# Minibinder variants against Enhancer of rudimentary homolog

An arginine on a loop of Enhancer of rudimentary homolog marked one edge of this binding site, next to a sheet bearing hydrophobic and aromatic side chains. A 64-residue minibinder lay across the site with its first and third helices. Every structure and binding outcome described here was predicted by computation, and none was measured.

Target sequence: MSHTILLVQPTKRPEGRTYADYESVNECMEGVCKMYEEHLKRMNPNSPSITYDISQLFDFIDDLADLSCLVYRADTQTYQPYNKDWIKEKIYVLLRRQAHQAGK

Starting binder sequence: SYARVLDFLRDLVRQAGRREAERAYREAYEAYRRAQGGDPAAEREFQRRLHEFVEYLIAFFRSR

The two are predicted to dock like this:
Amino acid sequence: MSHTILLVQPTKRPEGRTYADYESVNECMEGVCKMYEEHLKRMNPNSPSITYDISQLFDFIDDLADLSCLVYRADTQTYQPYNKDWIKEKIYVLLRRQAHQAGK
Amino acid sequence: SYARVLDFLRDLVRQAGRREAERAYREAYEAYRRAQGGDPAAEREFQRRLHEFVEYLIAFFRSR
């Protein structure tokens, strides 16, 4: 099981730190995308739908004071930490795959 | 890095407000410190304590 823990600090204030856990890396990456989508809904409450470029999502991630995750590795029985850059790369792969599936 | 993750988890332990969670954090942090010299046995102990601690926090926060 690749249980994945997402660690989020939206601003430099540590009081805003939050945590969420997921059953997989892909579910965690979907969770990051949903976090941005909820941000957009708050900013555009009258919009009937939410659309965005991946660059807008990555700018949002870059503006977070901290974003990281712990991924459980069953082969070593350890939790390994990964940073923003790793998360952005996994999101890119996920969204690209989803776009190809939708175009079929 | 583990150092940033441990700092984050400390804040979660303070939010939980449980003596057992505070003890588990301290034991994991001390194991982390002992592992900084590169000793493989100390590294395995740190990884074991970190695993147990993270599993505790997941279970605790899922239950609230």
């Amino acid at each position: 099981m690749s249980h994945t823990i997402l660690l989020v600090q939206p601003t430099k204030r540590p009081e805003g730190r939050t945590y969420a856990d997921y059953e997989s890396v892909n579910e965690c990456m979907e969770g990051v995308c949903k976090m941005y989508e909820e941000h957009l809904k708050r900013m555009n409450p009258n919009s009937p739908s939410i659309t965005y470029d991946i660059s807008q999502l990555f700018d949002f991630i870059d503006d977070l004071a901290d974003l990281s995750c712990l991924v459980y590795r069953a082969d070593t029985q350890t939790y390994q930490p990964y940073n923003k850059d790793w998360i952005k790369e996994k999101i890119y792969v996920l969204l690209r795959r989803q776009a190809h599936q939708a175009g079929k | 890095s583990y150092a940033r993750v441990l700092d984050f988890l400390r804040d979660l332990v303070r939010q939980a407000g449980r003596r057992e969670a505070e003890r588990a954090y301290r034991e994991a942090y001390e194991a982390y410190r002992r592992a900084q010299g590169g000793d493989p046995a100390a590294e395995r102990e740190f990884q074991r304590r970190l695993h147990e601690f993270v599993e505790y926090l997941i279970a605790f926060f899922r239950s609230r």

Each variant was made from the template, meaning the best design at that point, and was compared with it.

## Y2L

Y2L, in the binder's first helix, was expected to give a far weaker binder. The tyrosine had hydrogen-bonded to the target's Y79 backbone and Q80 while resting against P81. With leucine, the binder could not be placed reliably, perhaps because this side chain offers neither a ring nor a hydroxyl. Y2 stayed.

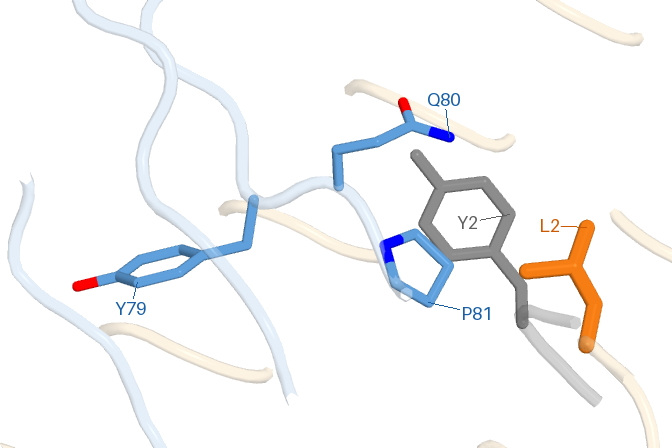
Y2L beside target Y79, Q80 and P81, with the old side chain in gray, the new one in orange and target residues in blue. Only one of the repeated predictions is pictured each time, with dashes for its possible hydrogen bonds; the discussion ignores those that don't recur across predictions.

## D11T

Predicted binding was improved by D11T, farther along the first helix. Aspartate had lain against target R17 and formed a salt bridge with it. Threonine kept the packing and made a hydrogen bond instead, and binder D7 gained a backbone hydrogen bond to the same arginine. The small, neutral side chain may have let R17 settle better against the helix. This variant became the template.

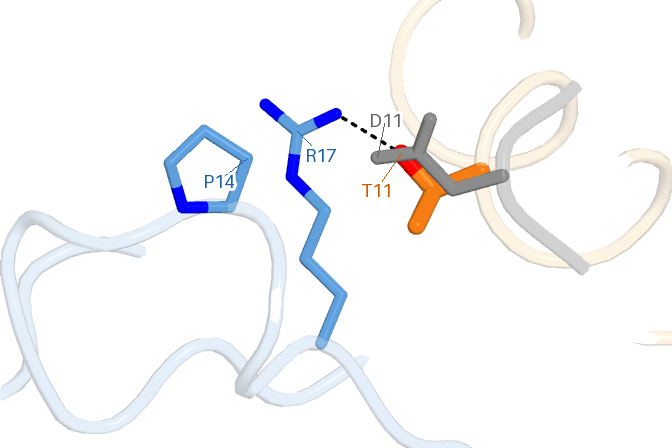
D11T with target P14 and R17.

## R62S

R62S, near the end of the third helix, was predicted to destabilize the complex. Arginine had formed salt bridges with target D21 and E23, whereas serine only grazed target Y19. Losing a long, positive side chain opposite this acidic patch was the likely cost, and R62 was retained.

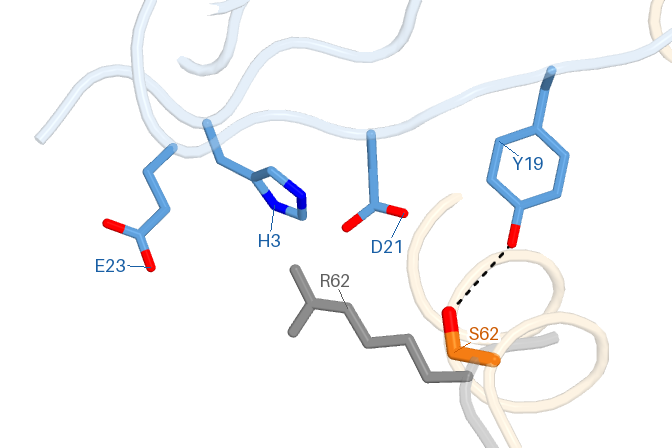
R62S with target H3, Y19, D21 and E23.

## T11Q and V54F

Together, T11Q and V54F made the design far less likely to bind, by the model. Glutamine still lay against target R17 but lacked threonine's hydrogen bond. In the third helix, phenylalanine kept valine's contact with target Y79 and also reached L70. Binder L12 gained contact with target R17, but binder F8 lost target T18, and binder E55 lost its hydrogen bond to target Y79. Either edit could have been responsible, and neither was kept.

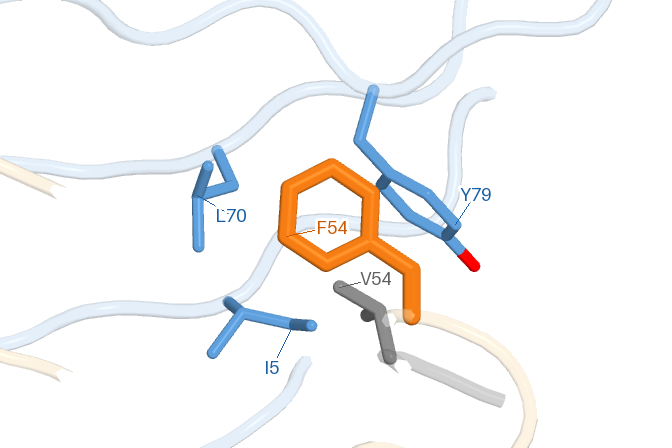
V54F with target I5, L70 and Y79.

## L50V

The third-helix edit L50V was expected to hurt badly. Leucine had only brushed target Y79, yet with valine the model found no dependable arrangement of the complex. So faint a contact did not explain the result, though valine's poorer fit to helices may have mattered. The template kept L50.

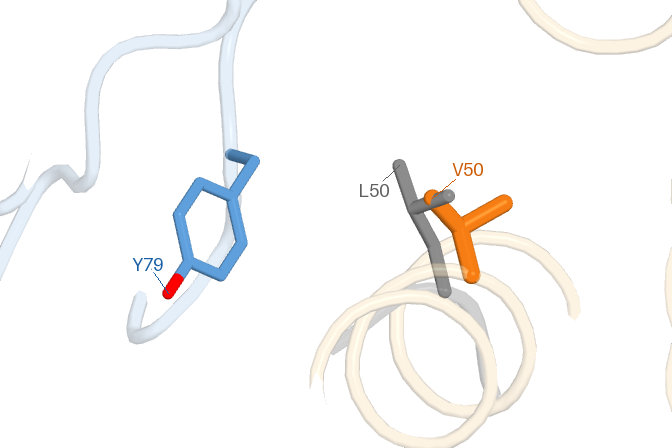
L50V beside target Y79.

## H51Y

With H51Y, also in the third helix, predicted binding was sharply reduced. Both histidine and tyrosine packed against target Y72 and Y79, so the contacts offered no clear reason. The larger ring may have sat less comfortably beside those tyrosines. The edit was dropped.

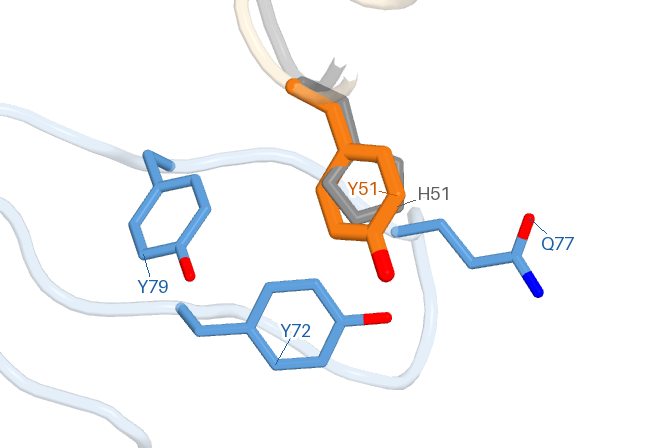
H51Y with target Y72, Q77 and Y79.

## E55I and F61I

E55I and F61I, both in the third helix, left predicted binding essentially unchanged. Position 55 gave up its hydrogen bond to target Y79, while I61 kept the contact with target Y19 and added A20. Binder F8 gained contacts with target Q9, R17 and Y19 but left T18, and binder I58 lost target I5. These gains and losses may have cancelled, and the template stood.

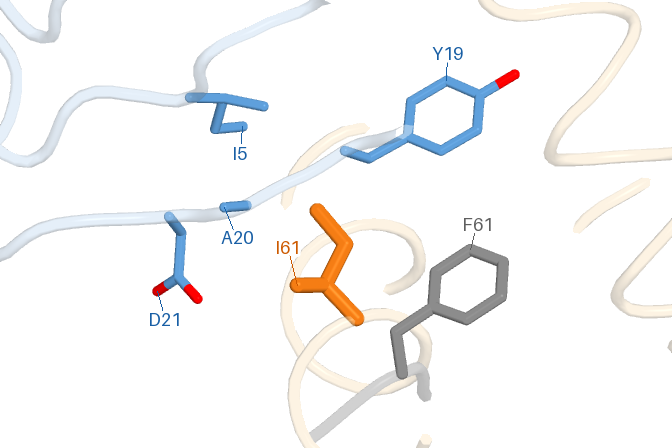
F61I with target I5, Y19, A20 and D21.

## I58E

The I58E variant was about as likely to bind as the template, by the model. This third-helix isoleucine had packed against target I5. Glutamate instead touched and hydrogen-bonded to target H3, a gain possibly offset by the nearby negative charge of target D21. Several contacts shifted elsewhere, including the loss of binder E55's hydrogen bond. I58E was not carried forward.

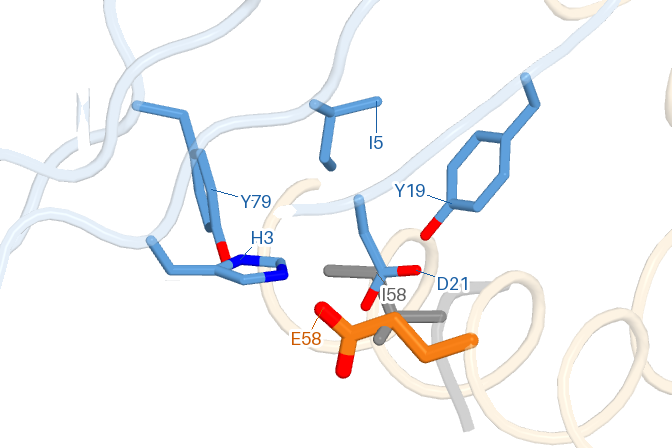
I58E with target H3, I5, Y19, D21 and Y79.

## E55T and R64Q

Combining E55T with R64Q was expected to give a stronger binder. Threonine gave up glutamate's hydrogen bond to target Y79 and made no lasting contact in its place. Position 64, at the binder's tail, had no persistent target contact before or after. Binder I58 gained packing against target Y19, which suggested an indirect benefit that could not be assigned to either edit alone. Both entered the template.

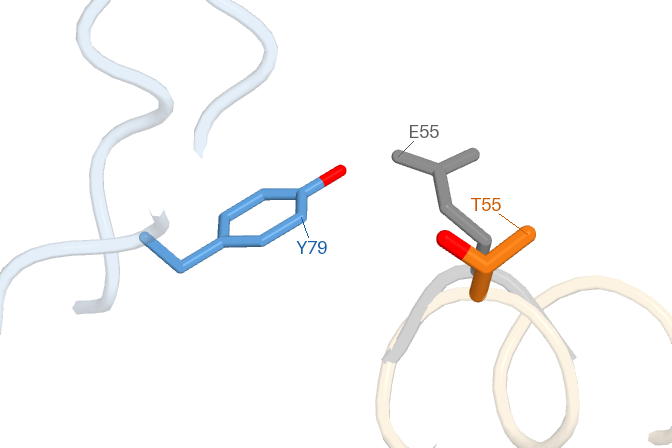
E55T beside target Y79.

## F8K

F8K was predicted to destabilize the complex severely. From the middle of the first helix, phenylalanine had packed against target L7, V8, R17 and T18. The lysine variant had no trustworthy placement. Removing the ring and bringing a positive charge toward a hydrophobic patch beside an arginine probably both counted against it, and F8 remained.

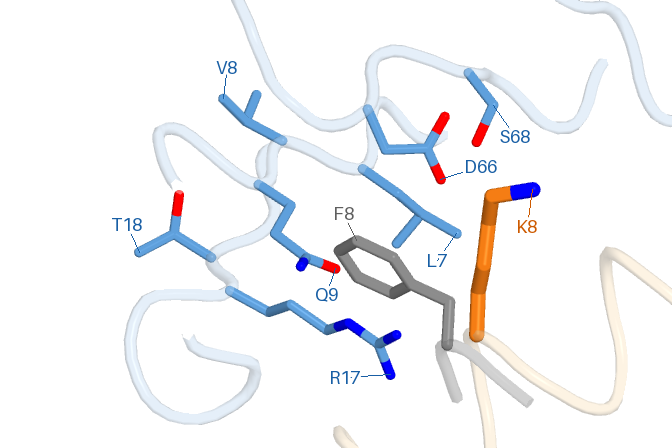
F8K with target L7, V8, Q9, R17, T18, D66 and S68.

## E43I

E43I, early in the third helix, was expected to help. Neither glutamate nor isoleucine touched the target consistently. Elsewhere, binder V5 gained packing against target P81, and binder Q47 gained packing against target T76 and a backbone hydrogen bond to T78. Binder F8 lost target T18. The edit may have adjusted how the helices sat on the sheet, and it joined the template.

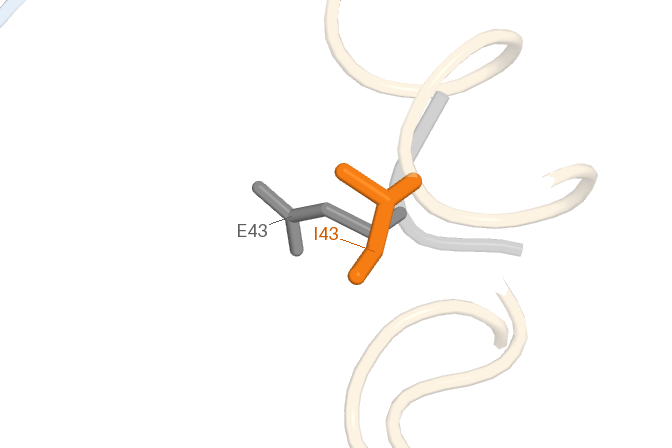
E43I, with no target residue close enough to be drawn.

## V5F

A weaker binder was expected from V5F. Valine, in the first helix, had nestled against target L7, L70 and P81. Phenylalanine kept L70 and P81 but traded L7 for target S68, while binder I58 picked up target H3. The ring was probably too bulky for the space that valine filled, so V5 stayed.

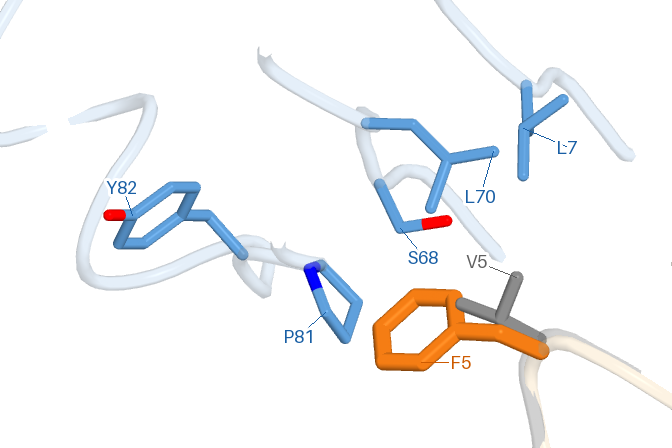
V5F with target L7, S68, L70, P81 and Y82.

## D7E and L9Y

When D7E and L9Y were made together, predicted binding was greatly reduced. Binder D7 had held target R17 through a salt bridge and a backbone hydrogen bond, and binder L9 had packed against target L7. The variant gave no reliable complex. Glutamate's extra length or tyrosine's bulk could have disturbed the first helix's fit, but their effects could not be separated. Both were discarded.

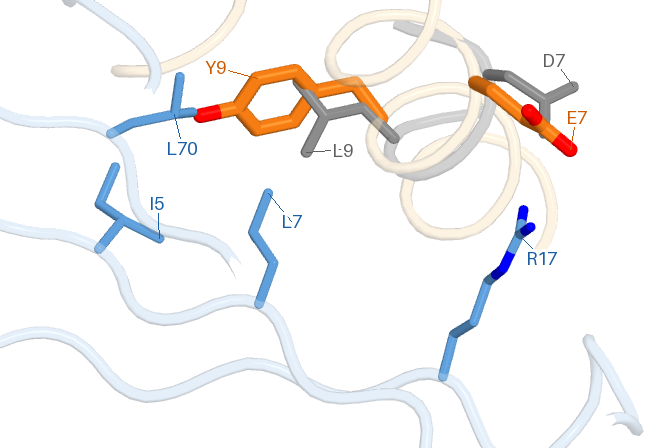
L9Y and D7E laid onto the earlier design's pose, with target I5, L7, R17 and L70.

## D7P

D7P was expected to make little difference. Proline kept the backbone hydrogen bond to target R17 without the salt bridge, suggesting that the charge was dispensable here. Binder L9 and L12 gained contacts with target L70 and T18, respectively, while binder Y2 lost its hydrogen bond to target Q80. Proline often disrupts helices, but the model tolerated this one. The template kept D7.

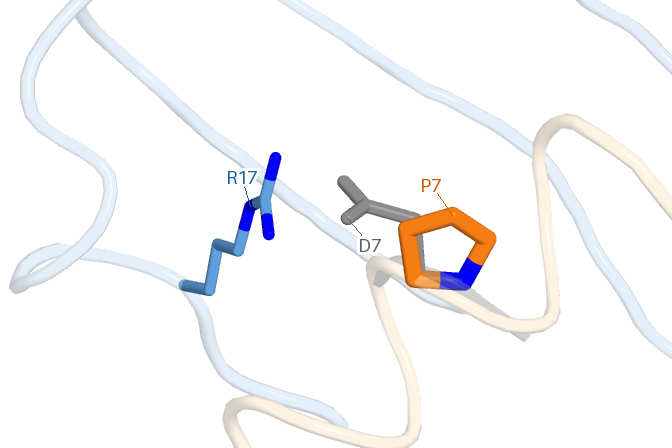
D7P beside target R17.

## L50F

Predicted binding was roughly unchanged by L50F. Where leucine had only skimmed target T78 and Y79, phenylalanine packed against L70 and Y79, and binder V54 also reached target L70. However, binder Y2 lost its hydrogen bond to target Q80, and binder V5 lost target P81. Closer packing by the third helix seemed to come at the first helix's expense, and the edit was not adopted.

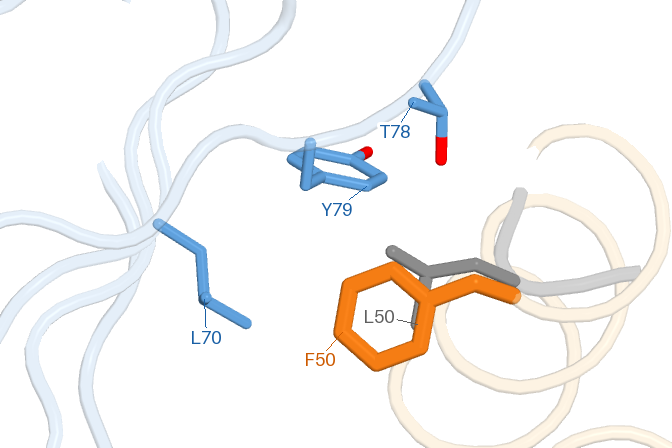
L50F with target L70, T78 and Y79.

## F61V

By the model, F61V made the design less likely to bind. Valine still touched target Y19, as phenylalanine had, but binder Q15 lost its hydrogen bond to the backbone of target R17. Since isoleucine had been tolerated here alongside E55I, valine's smaller size seemed a likelier cause than the missing ring alone. F61 was kept.

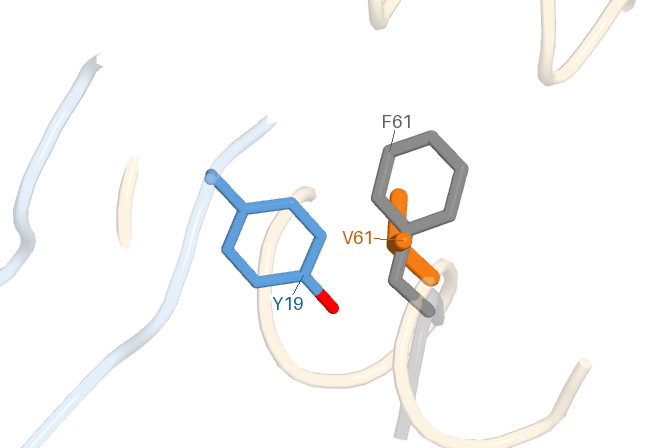
F61V beside target Y19.

## Y2D

Y2D was predicted to destabilize the complex greatly. Aspartate lost the tyrosine's hydrogen bonds to the target's Y79 backbone and Q80, and it scarcely reached P81. Despite some new packing elsewhere, binder V5 came away from target L7 and L70, and binder Q47 from target T76. As with Y2L, the result suggested that tyrosine anchored this end of the helix. The edit was rejected.

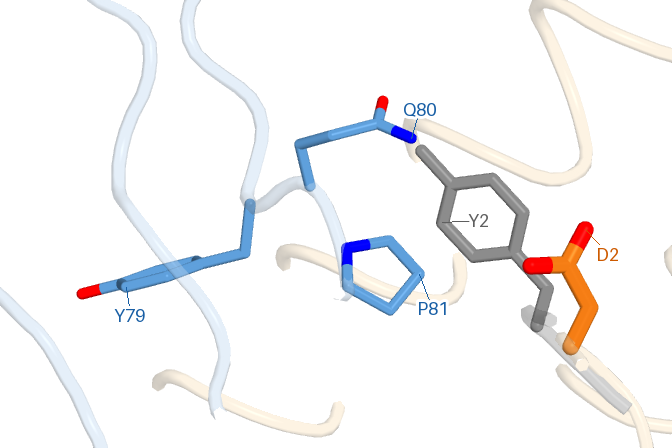
Y2D with target Y79, Q80 and P81.

## D11T, E43I, E55T and R64Q combined

The best design carried D11T, E43I, E55T and R64Q. It was expected to be a far stronger binder than the starting design, and its interface was predicted with confidence.

Final binder sequence: SYARVLDFLRTLVRQAGRREAERAYREAYEAYRRAQGGDPAAIREFQRRLHEFVTYLIAFFRSQ

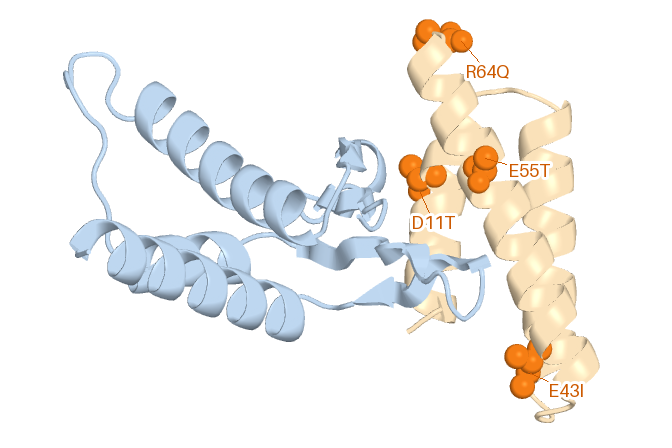
The whole final complex, with the target in pale blue, the binder in pale orange and side chains that differ from the start as orange spheres.

## What this target wanted from a binder

On the binder's first helix, the predictions favored tyrosine at position 2 for hydrogen bonding and packing at target Y79 to P81. They also favored compact valine at position 5 against target L7 and L70, and phenylalanine at position 8 against target L7, V8 and R17. Target R17 was better served by threonine than by aspartate at binder position 11, with further hydrogen bonds coming from binder D7 and Q15.

On the third helix, they favored histidine at position 51 beside target Y72 and Y79, a large hydrophobic side chain at 61 against target Y19, and arginine at 62 opposite target D21. Binder position 50 accepted leucine or phenylalanine, and 58 accepted isoleucine or glutamate. Binder I43 and the T55 and Q64 pair were preferred without lasting target contacts of their own.

The predictions argued against leucine or aspartate at binder position 2, lysine at 8, added bulk at 5 or 51, and smaller side chains at 50, 61 or 62. They also disfavored T11Q with V54F and D7E with L9Y, which were judged only as pairs. Extra contacts alone were a poor guide to predicted binding, because gains in one place often came with losses in another.